Interviewer: How does an antibody grip a surface where greasy helical side chains sit among charged groups and exposed loop backbone? The target is a helix-turn-helix transcriptional regulator from Eubacteriales.

Its sequence: MRYYEKIREIREDRGYTQQQIADILCVGQRTYSDYESGKTRIPLESAMLLARFYNVSLDYLVGITECAYPYPKTK

The starting Fv: VH: EVQLVESGGGLVQPGGSLRLSCAASGFTEDFYWTHWVRQAPGKGLEWVAEFLNILESTYYADSVKGRFTISADTSKNTAYLQMNSLRAEDTAVYYCARIVINPSTLEIIIGLAYWGQGTLVTVSS VL: DIQMTQSPSSLSASVGDRVTITCRASQSDINFLAWYQQKPGKAPKLLIYSASTLASGVPSRFSGSRSGTDFTLTISSLQPEDFATYYCQQRYGHTLTFGQGTKVEIK

Modelled complex:
């Protein structure tokens, strides 16, 4: 599974639309759709914001781990 | 009940500085943006700055970039706007406002749903 | 740069009238549009977000719509408490831009 396919899977499992996530990331829905298809690389700050919004680790978000438990946060 | 209360406004000479505060109370959500929006007397609304609490990210309108600094102290539930090198055109009522995400619903309200009462800043010789 | 052109700048109407206010975005790829109501001496109040979604507690006589880069706020039957100034606001990236406002006055 490619990292952008994992990102799409998480959004669909949580029941959010692409437009809702695009609004959170401050991008257009077309731009966000391009992130999920791999047409455009997601910026690191956007990935960090998604991980915090979904309350998962960045590793889980991009599919490096199947462990959904978030790591302890700084501070 | 949720509340935002601005303070720190006043009269200042051109080139001077002020620090505005926005004290928040009653909010339970962890995911929010704090904004400053100003309104010159008799004029419309103008966005000034954004602070995203969860990443501590800051963004500014071009008209204030380099002169204004938005910050927050989460332990005090207070956001700040440090305004330096003030100009006459900075004269306005300054509002703080919040976008707040409620993760318990599928409704994502990306709009300024909460506003303070405003604090007046007058920049005059 | 990103601009919102709001029209009209003012209008006069009677209670019961249908009122329409328009905003045009300078670009077609805006990510968010909201409408606010402001009465003299008060902070703005969110009416509509995401172009057409009514905020909590806002009367159903308010509605919003989009056609391309044109956004419309409609008040289906104007009430005495609706005499106020209305602002559209869009977000593009992290930049928020307000329209110049529309003052709705009693005829």
């Amino acid at each position: 599974m490619r990292y952008y396919e994992k990102i799409r899977e998480i959004r669909e499992d949580r029941g959010y639309t692409q437009q809702q996530i695009a609004d959170i990331l401050c991008v257009g829905q077309r731009t966000y759709s391009d992130y999920e298809s791999g047409k455009t690389r997601i910026p690191l700050e956007s990935a960090m914001l998604l991980a915090r919004f979904y309350n998962v680790s960045l590793d889980y978000l991009v599919g490096i781990t199947e462990c959904a438990y978030p790591y302890p946060k700084t501070k | 009940e949720v509340q935002l209360v601005e303070s720190g406004g006043g009269l200042v000479q051109p080139g001077g500085s002020l620090r505005l505060s926005c004290a928040a109370s009653g909010f339970t959500e962890d995911f929010y943006w704090t904004h400053w929006v100003r309104q010159a007397p008799g004029k419309g609304l103008e966005w000034v700055a954004e602070f995203l609490n969860i990443l501590e990210s800051t963004y500014y309108a071009d008209s204030v970039k380099g002169r204004f600094t938005i910050s927050a102290d989460t332990s005090k539930n207070t956001a700040y706007l440090q305004m330096n090198s003030l100009r006459a055109e900075d004269t306005a009522v300054y509002y703080c406002a919040r976008i707040v995400i409620n993760p318990s619903t599928l409704e994502i309200i990306i709009g300024l749903a909460y506003w303070g009462q405003g604090t007046l800043v007058t920049v005059s010789s | 740069d990103i601009q919102m052109t709001q029209s009209p700048s003012s209008l006069s109407a009677s209670v019961g009238d249908r009122v329409t206010i328009t905003c045009r975005a300078s670009q077609s790829d805006i990510n968010f549009l909201a409408w606010y109501q402001q009465k003299p001496g008060k902070a703005p109040k969110l009416l509509i977000y995401s172009a057409s979604t009514l905020a909590s507690g806002v009367p159903s006589r308010f509605s919003g719509s989009r056609s391309g880069t044109d956004f419309t706020l409609t008040i289906s039957s104007l009430q005495p408490e609706d005499f106020a100034t209305y602002y559209c606001q869009q977000r593009y990236g992290h930049t928020l831009t307000f329209g110049q406002g529309t003052k709705v006055e009693i005829k």

Designer: It has to cover nonpolar surface without stranding polar groups. At the start, the heavy chain covers target Ile24, Leu49 and Phe53, while the light chain meets the target loop at Cys26. Numbering is sequential along each chain. Every structure and outcome here is a model's prediction, and real binding may differ.

Interviewer: With the start as the reference, what do heavy Phe31Tyr, Trp33Gly and Ile110His do?

Designer: Predicted binding is greatly reduced. All three original side chains touch target Ile24, so lost nonpolar cover is a plausible cause, but the model cannot place this design reliably.

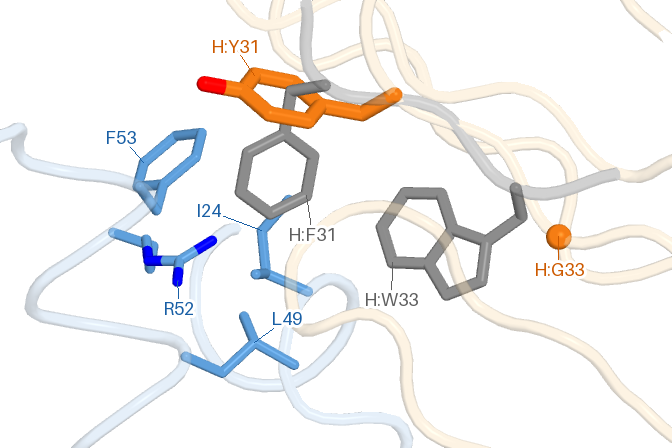
Heavy Phe31Tyr and Trp33Gly, old side chains gray and new orange, with target Ile24, Leu49, Arg52 and Phe53 in blue. The close-ups each come from a single predicted structure, whose polar contacts are dashed; a bond that most other predictions lack is treated as absent in the text.

Interviewer: What about heavy Ser104Gly, in CDR-H3?

Designer: It outperforms the start in silico and becomes the reference. The serine has no lasting contact, whereas the glycine backbone hydrogen-bonds to target Tyr16. Glycine's flexibility may let the loop settle closer.

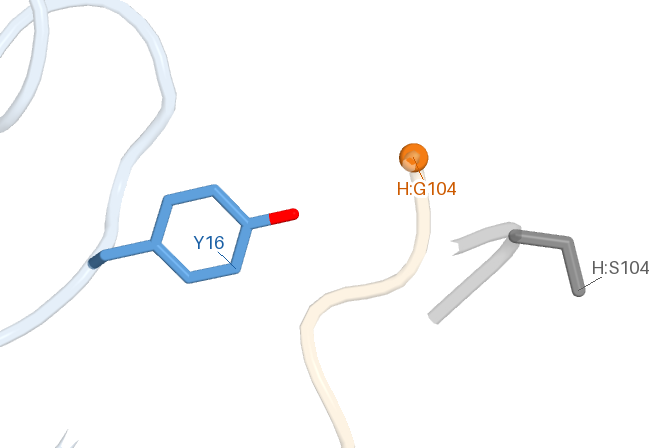
Heavy Ser104Gly with target Tyr16, the old binder overlaid on the new pose.

Interviewer: And heavy Leu55Pro, Ile101Glu and Pro103Ile with light Gly93Val?

Designer: That design is far less likely to bind, by the model, and has no dependable pose. In the reference, heavy Leu55 covers target Met48 and Leu49, and heavy Ile101 and Pro103 meet target Phe53. Proline may distort CDR-H2, and glutamate is costly to bury.

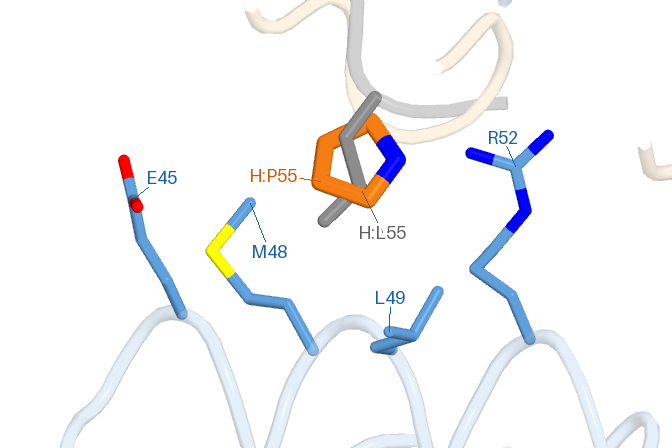
Heavy Leu55Pro overlaid on the earlier pose, with target Glu45, Met48, Leu49 and Arg52.

Interviewer: How do heavy Phe31Trp, Tyr59Val and Thr105Gly fare?

Designer: They underperform in silico. Tryptophan keeps phenylalanine's partners, and heavy Asp30 gains a salt bridge to target Arg52. However, heavy Trp33 leaves target Ile24, heavy Leu52 leaves target Leu49, and heavy Ile54 loses its backbone hydrogen bond. The larger ring may displace its neighbours.

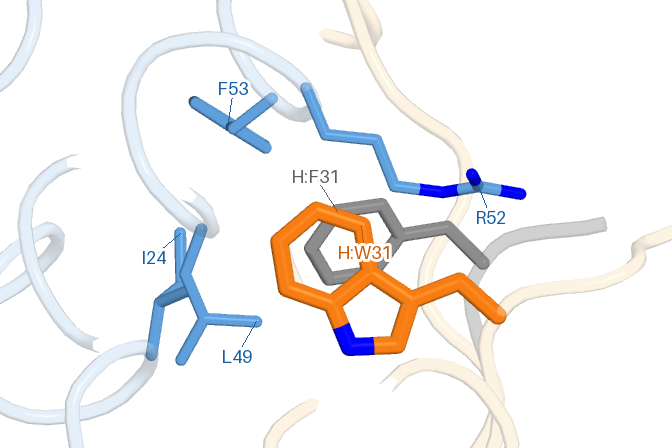
Heavy Phe31Trp with target Ile24, Leu49, Arg52 and Phe53.

Interviewer: What does heavy Leu55Glu do alone?

Designer: It sharply reduces predicted binding. Glutamate still reaches target Leu49 but gives up Met48, and the backbone bond from heavy Ile54 to target Arg52 disappears. A carboxylate probably suits this greasy patch poorly, especially near target Glu45.

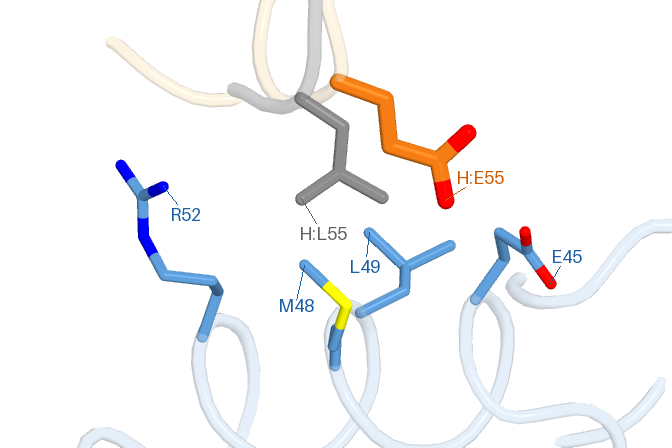
Heavy Leu55Glu with target Glu45, Met48, Leu49 and Arg52.

Interviewer: Take heavy Phe31Met, Trp33Arg and Ile54Val with light Tyr92Ser.

Designer: Predicted binding is improved, and all four carry into the new reference. Where tryptophan rests against target Ile24, heavy Arg33 hydrogen-bonds to that residue's backbone. Heavy Met31 keeps target Leu49, Arg52 and Phe53 but not Ile24, heavy Val54 touches target Arg52 without the earlier hydrogen bond, and light 92 stays off the interface. The new bond may help, though no change is isolated.

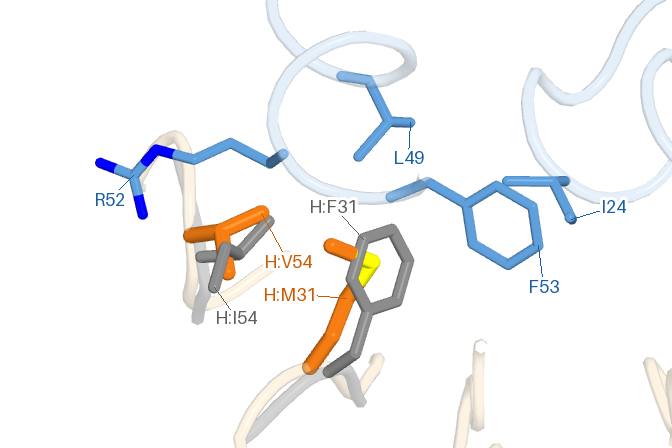
Heavy Phe31Met and Ile54Val with target Ile24, Leu49, Arg52 and Phe53.

Interviewer: What follows from heavy Arg33Gly, Val54Ile, Leu55Phe and Ile110Tyr?

Designer: The design underperforms badly in silico, with no trustworthy pose. Glycine cannot supply arginine's bond to target Ile24, and the aromatic rings may crowd places that aliphatic side chains fill.

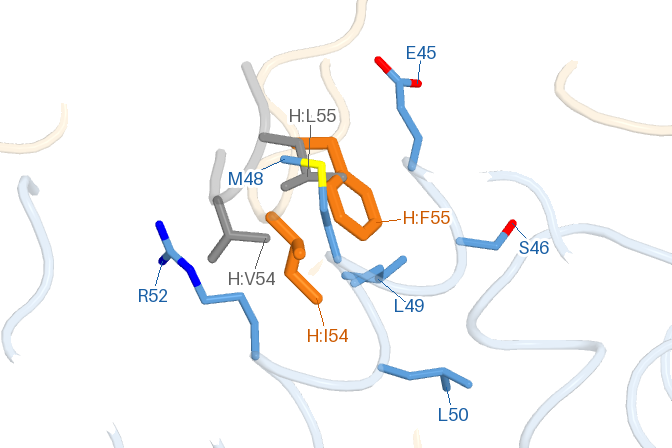
Heavy Leu55Phe and Val54Ile overlaid on the earlier pose, with target Glu45, Met48, Leu49 and Arg52.

Interviewer: And heavy Val54Gln, Tyr59Asn, Ile108Asp and Ile110Asn?

Designer: Binding is much less likely, by the model. Heavy Ile108 nestles among target Tyr16, Gln20, Ile24 and Phe53, and aspartate holds none of them. Heavy Asn110 loses target Ile24, while heavy Gln54 only grazes target Arg52 and Lys75. Polar replacements seem to undo the central packing.

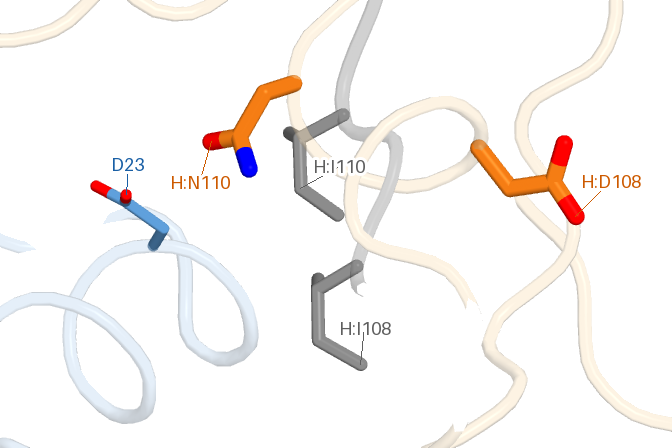
Heavy Ile108Asp and Ile110Asn with target Asp23, the old binder overlaid on the new pose.

Interviewer: What about light Gly93Phe, in CDR-L3?

Designer: Predicted binding is reduced. Glycine only brushes target Cys26, while phenylalanine forms a hydrogen bond between their backbones and leans on target Val27. These added contacts do not explain the decline.

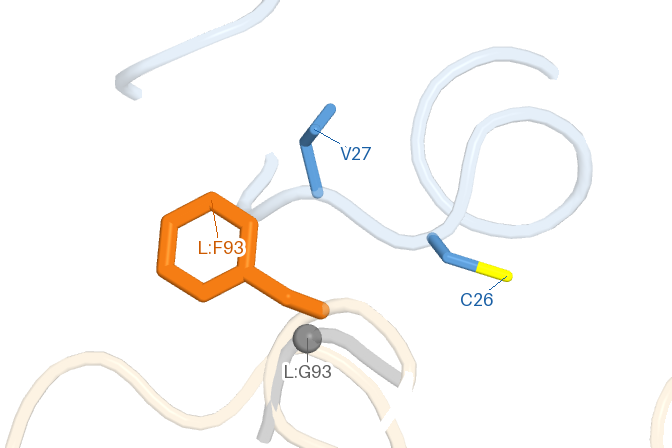
Light Gly93Phe with target Cys26 and Val27.

Interviewer: Suppose heavy Met31Gly and Ser57His join light Asn31Ser and Gly93Met.

Designer: Together they underperform by a wide margin in silico. Heavy Gly31 abandons target Leu49, Arg52 and Phe53, and heavy Ile101 slips off target Ile24. Gains at the rim, including heavy His57 on target Glu45 and light Ser31 on target Cys26, apparently cannot compensate.

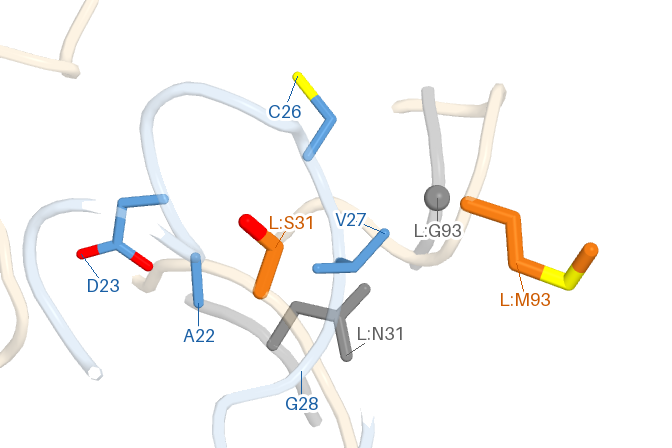
Light Asn31Ser and Gly93Met with target Cys26, Val27 and Gly28.

Interviewer: How about heavy Met31Ile, Gly104Asp and Thr105Ser with light Gly93Leu?

Designer: This design is less likely to bind, by the model. Heavy Ile31 loses target Leu49, while heavy Ser105 keeps the backbone bond to target Tyr16 and light 93 still skims target Cys26. Heavy 104 has no stable contact in either design, so any cost there may lie in loop shape.

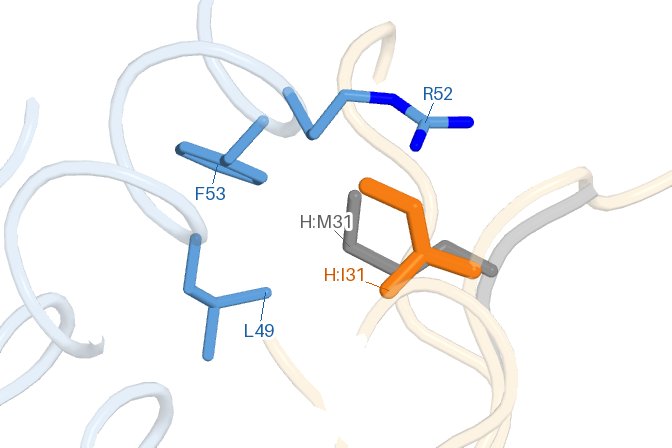
Heavy Met31Ile with target Leu49, Arg52 and Phe53.

Interviewer: And heavy Arg33Leu, Ser57Asn and Leu106Tyr with light Asn31Tyr?

Designer: Predicted binding is strongly reduced. Leucine's side chain cannot donate arginine's hydrogen bond to target Ile24, and heavy Tyr106 no longer lies against target Tyr16. Either loss could outweigh light Tyr31 reaching target Gly28.

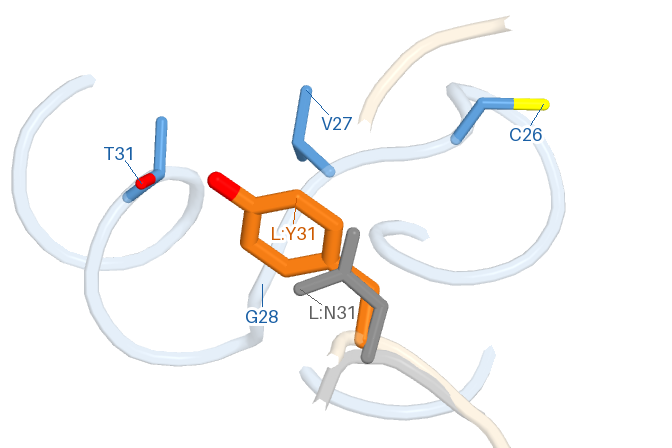
Light Asn31Tyr with target Cys26, Val27, Gly28 and Thr31.

Interviewer: What happens with heavy Leu55Ile, Ser57Asp and Pro103Arg plus light Gly93Lys?

Designer: The design is far less likely to bind, by the model. The antibody shifts, taking heavy 55 from target Glu45, Met48 and Leu49 over to Ile24. The other changed residues find no steady partner, and which change drives the shift is unclear.

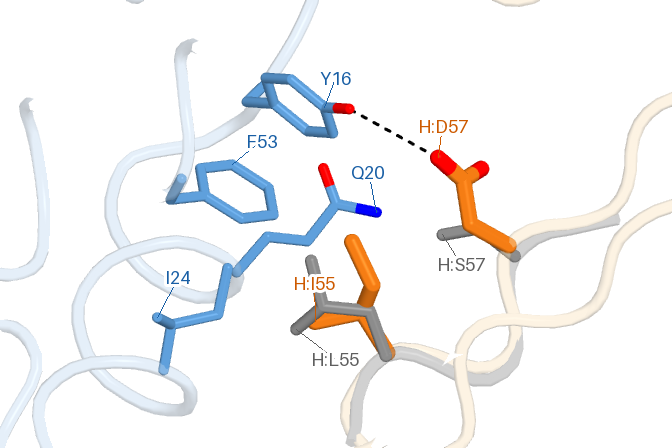
Heavy Leu55Ile and Ser57Asp with target Tyr16, Gln20, Ile24 and Phe53, the old binder overlaid on the new pose.

Interviewer: Consider heavy Leu52Arg and Tyr59Arg with light Asn31Asp and Arg91Met.

Designer: They underperform severely in silico, leaving the pose uncertain. In the reference, heavy Leu52 covers target Leu49 and light Arg91 lies along target Cys26. Putting a charge against that target leucine is one possible cause.

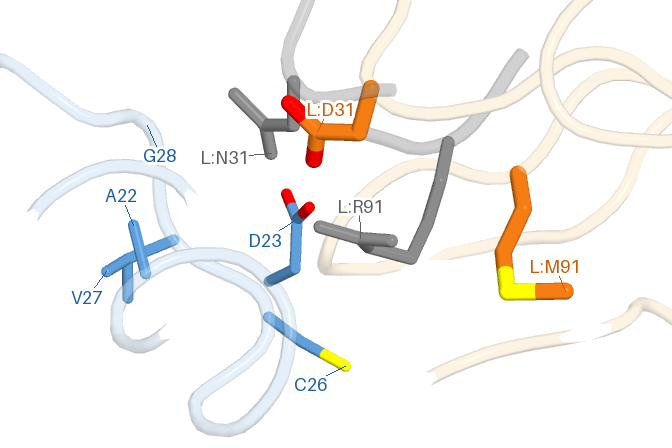
Light Asn31Asp and Arg91Met with target Asp23, Cys26, Val27 and Gly28.

Interviewer: What of heavy Met31Ile and Pro103Arg with light Asn31Asp?

Designer: This design outperforms the reference in silico and replaces it. Light Asp31 extends from target Val27 to Gly28, heavy Arg33 gains target Cys26, and light Arg91 hydrogen-bonds to that cysteine's backbone. This closer fit may offset heavy 31 losing target Leu49 and heavy 103 losing its bond to target Tyr16. Each change also appears in an underperforming design, so a group's outcome is no verdict on its members.

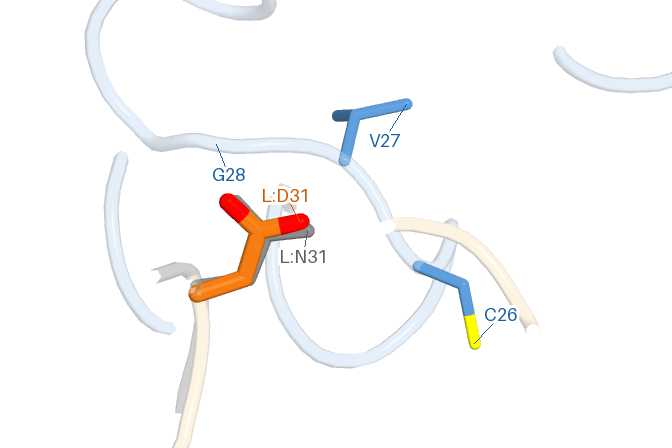
Light Asn31Asp with target Cys26, Val27 and Gly28.

Interviewer: And heavy Arg33Trp, Asn102Asp and Thr105Ser with light Asp31Asn?

Designer: Predicted binding is greatly reduced. Tryptophan loses the bond to target Ile24, heavy Leu55 leaves target Leu49, and light Arg91 loses both its salt bridge to target Asp23 and its bond to target Cys26. New hydrogen bonds from heavy Arg103 and light Asn31 seem insufficient.

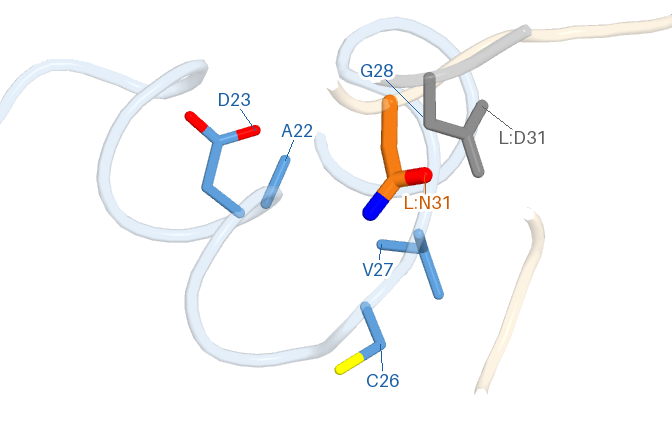
Light Asp31Asn with target Asp23, Cys26, Val27 and Gly28.

Interviewer: Which design is best overall?

Designer: The one carrying heavy Phe31Ile, Trp33Arg, Ile54Val, Pro103Arg and Ser104Gly with light Asn31Asp and Tyr92Ser. It far outperforms the start in silico, and its interface is confidently predicted.

Its sequence: VH: EVQLVESGGGLVQPGGSLRLSCAASGFTEDIYRTHWVRQAPGKGLEWVAEFLNVLESTYYADSVKGRFTISADTSKNTAYLQMNSLRAEDTAVYYCARIVINRGTLEIIIGLAYWGQGTLVTVSS VL: DIQMTQSPSSLSASVGDRVTITCRASQSDIDFLAWYQQKPGKAPKLLIYSASTLASGVPSRFSGSRSGTDFTLTISSLQPEDFATYYCQQRSGHTLTFGQGTKVEIK

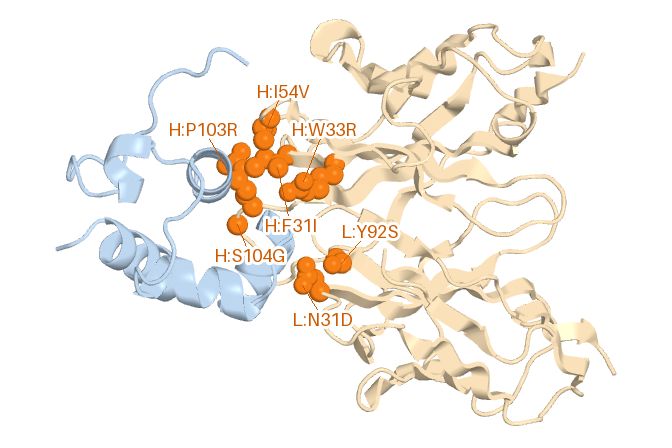
The final complex, target pale blue and binder pale orange, with side chains that differ from the start as orange spheres.

Interviewer: So what does this target want from a binder?

Designer: The predictions favor an aliphatic core: heavy Ile101, Leu106, Ile108 and Ile110 across target Tyr16, Ile24 and Phe53, heavy Leu52 and Leu55 on target Leu49, and a medium-sized nonpolar residue at heavy 31. Around it, they favor arginines at heavy 33 and light 91 that bond to the target backbone, aspartate at light 31, and glycine at heavy 104. Most of this is inferred from grouped changes, and only the glycine's benefit is isolated.

They disfavor charge in the core, most clearly at heavy 55, along with trimming heavy 31 or 33 to glycine and adding bulk at light 93. In these models, extra contacts at the rim do not make up for losing the central packing.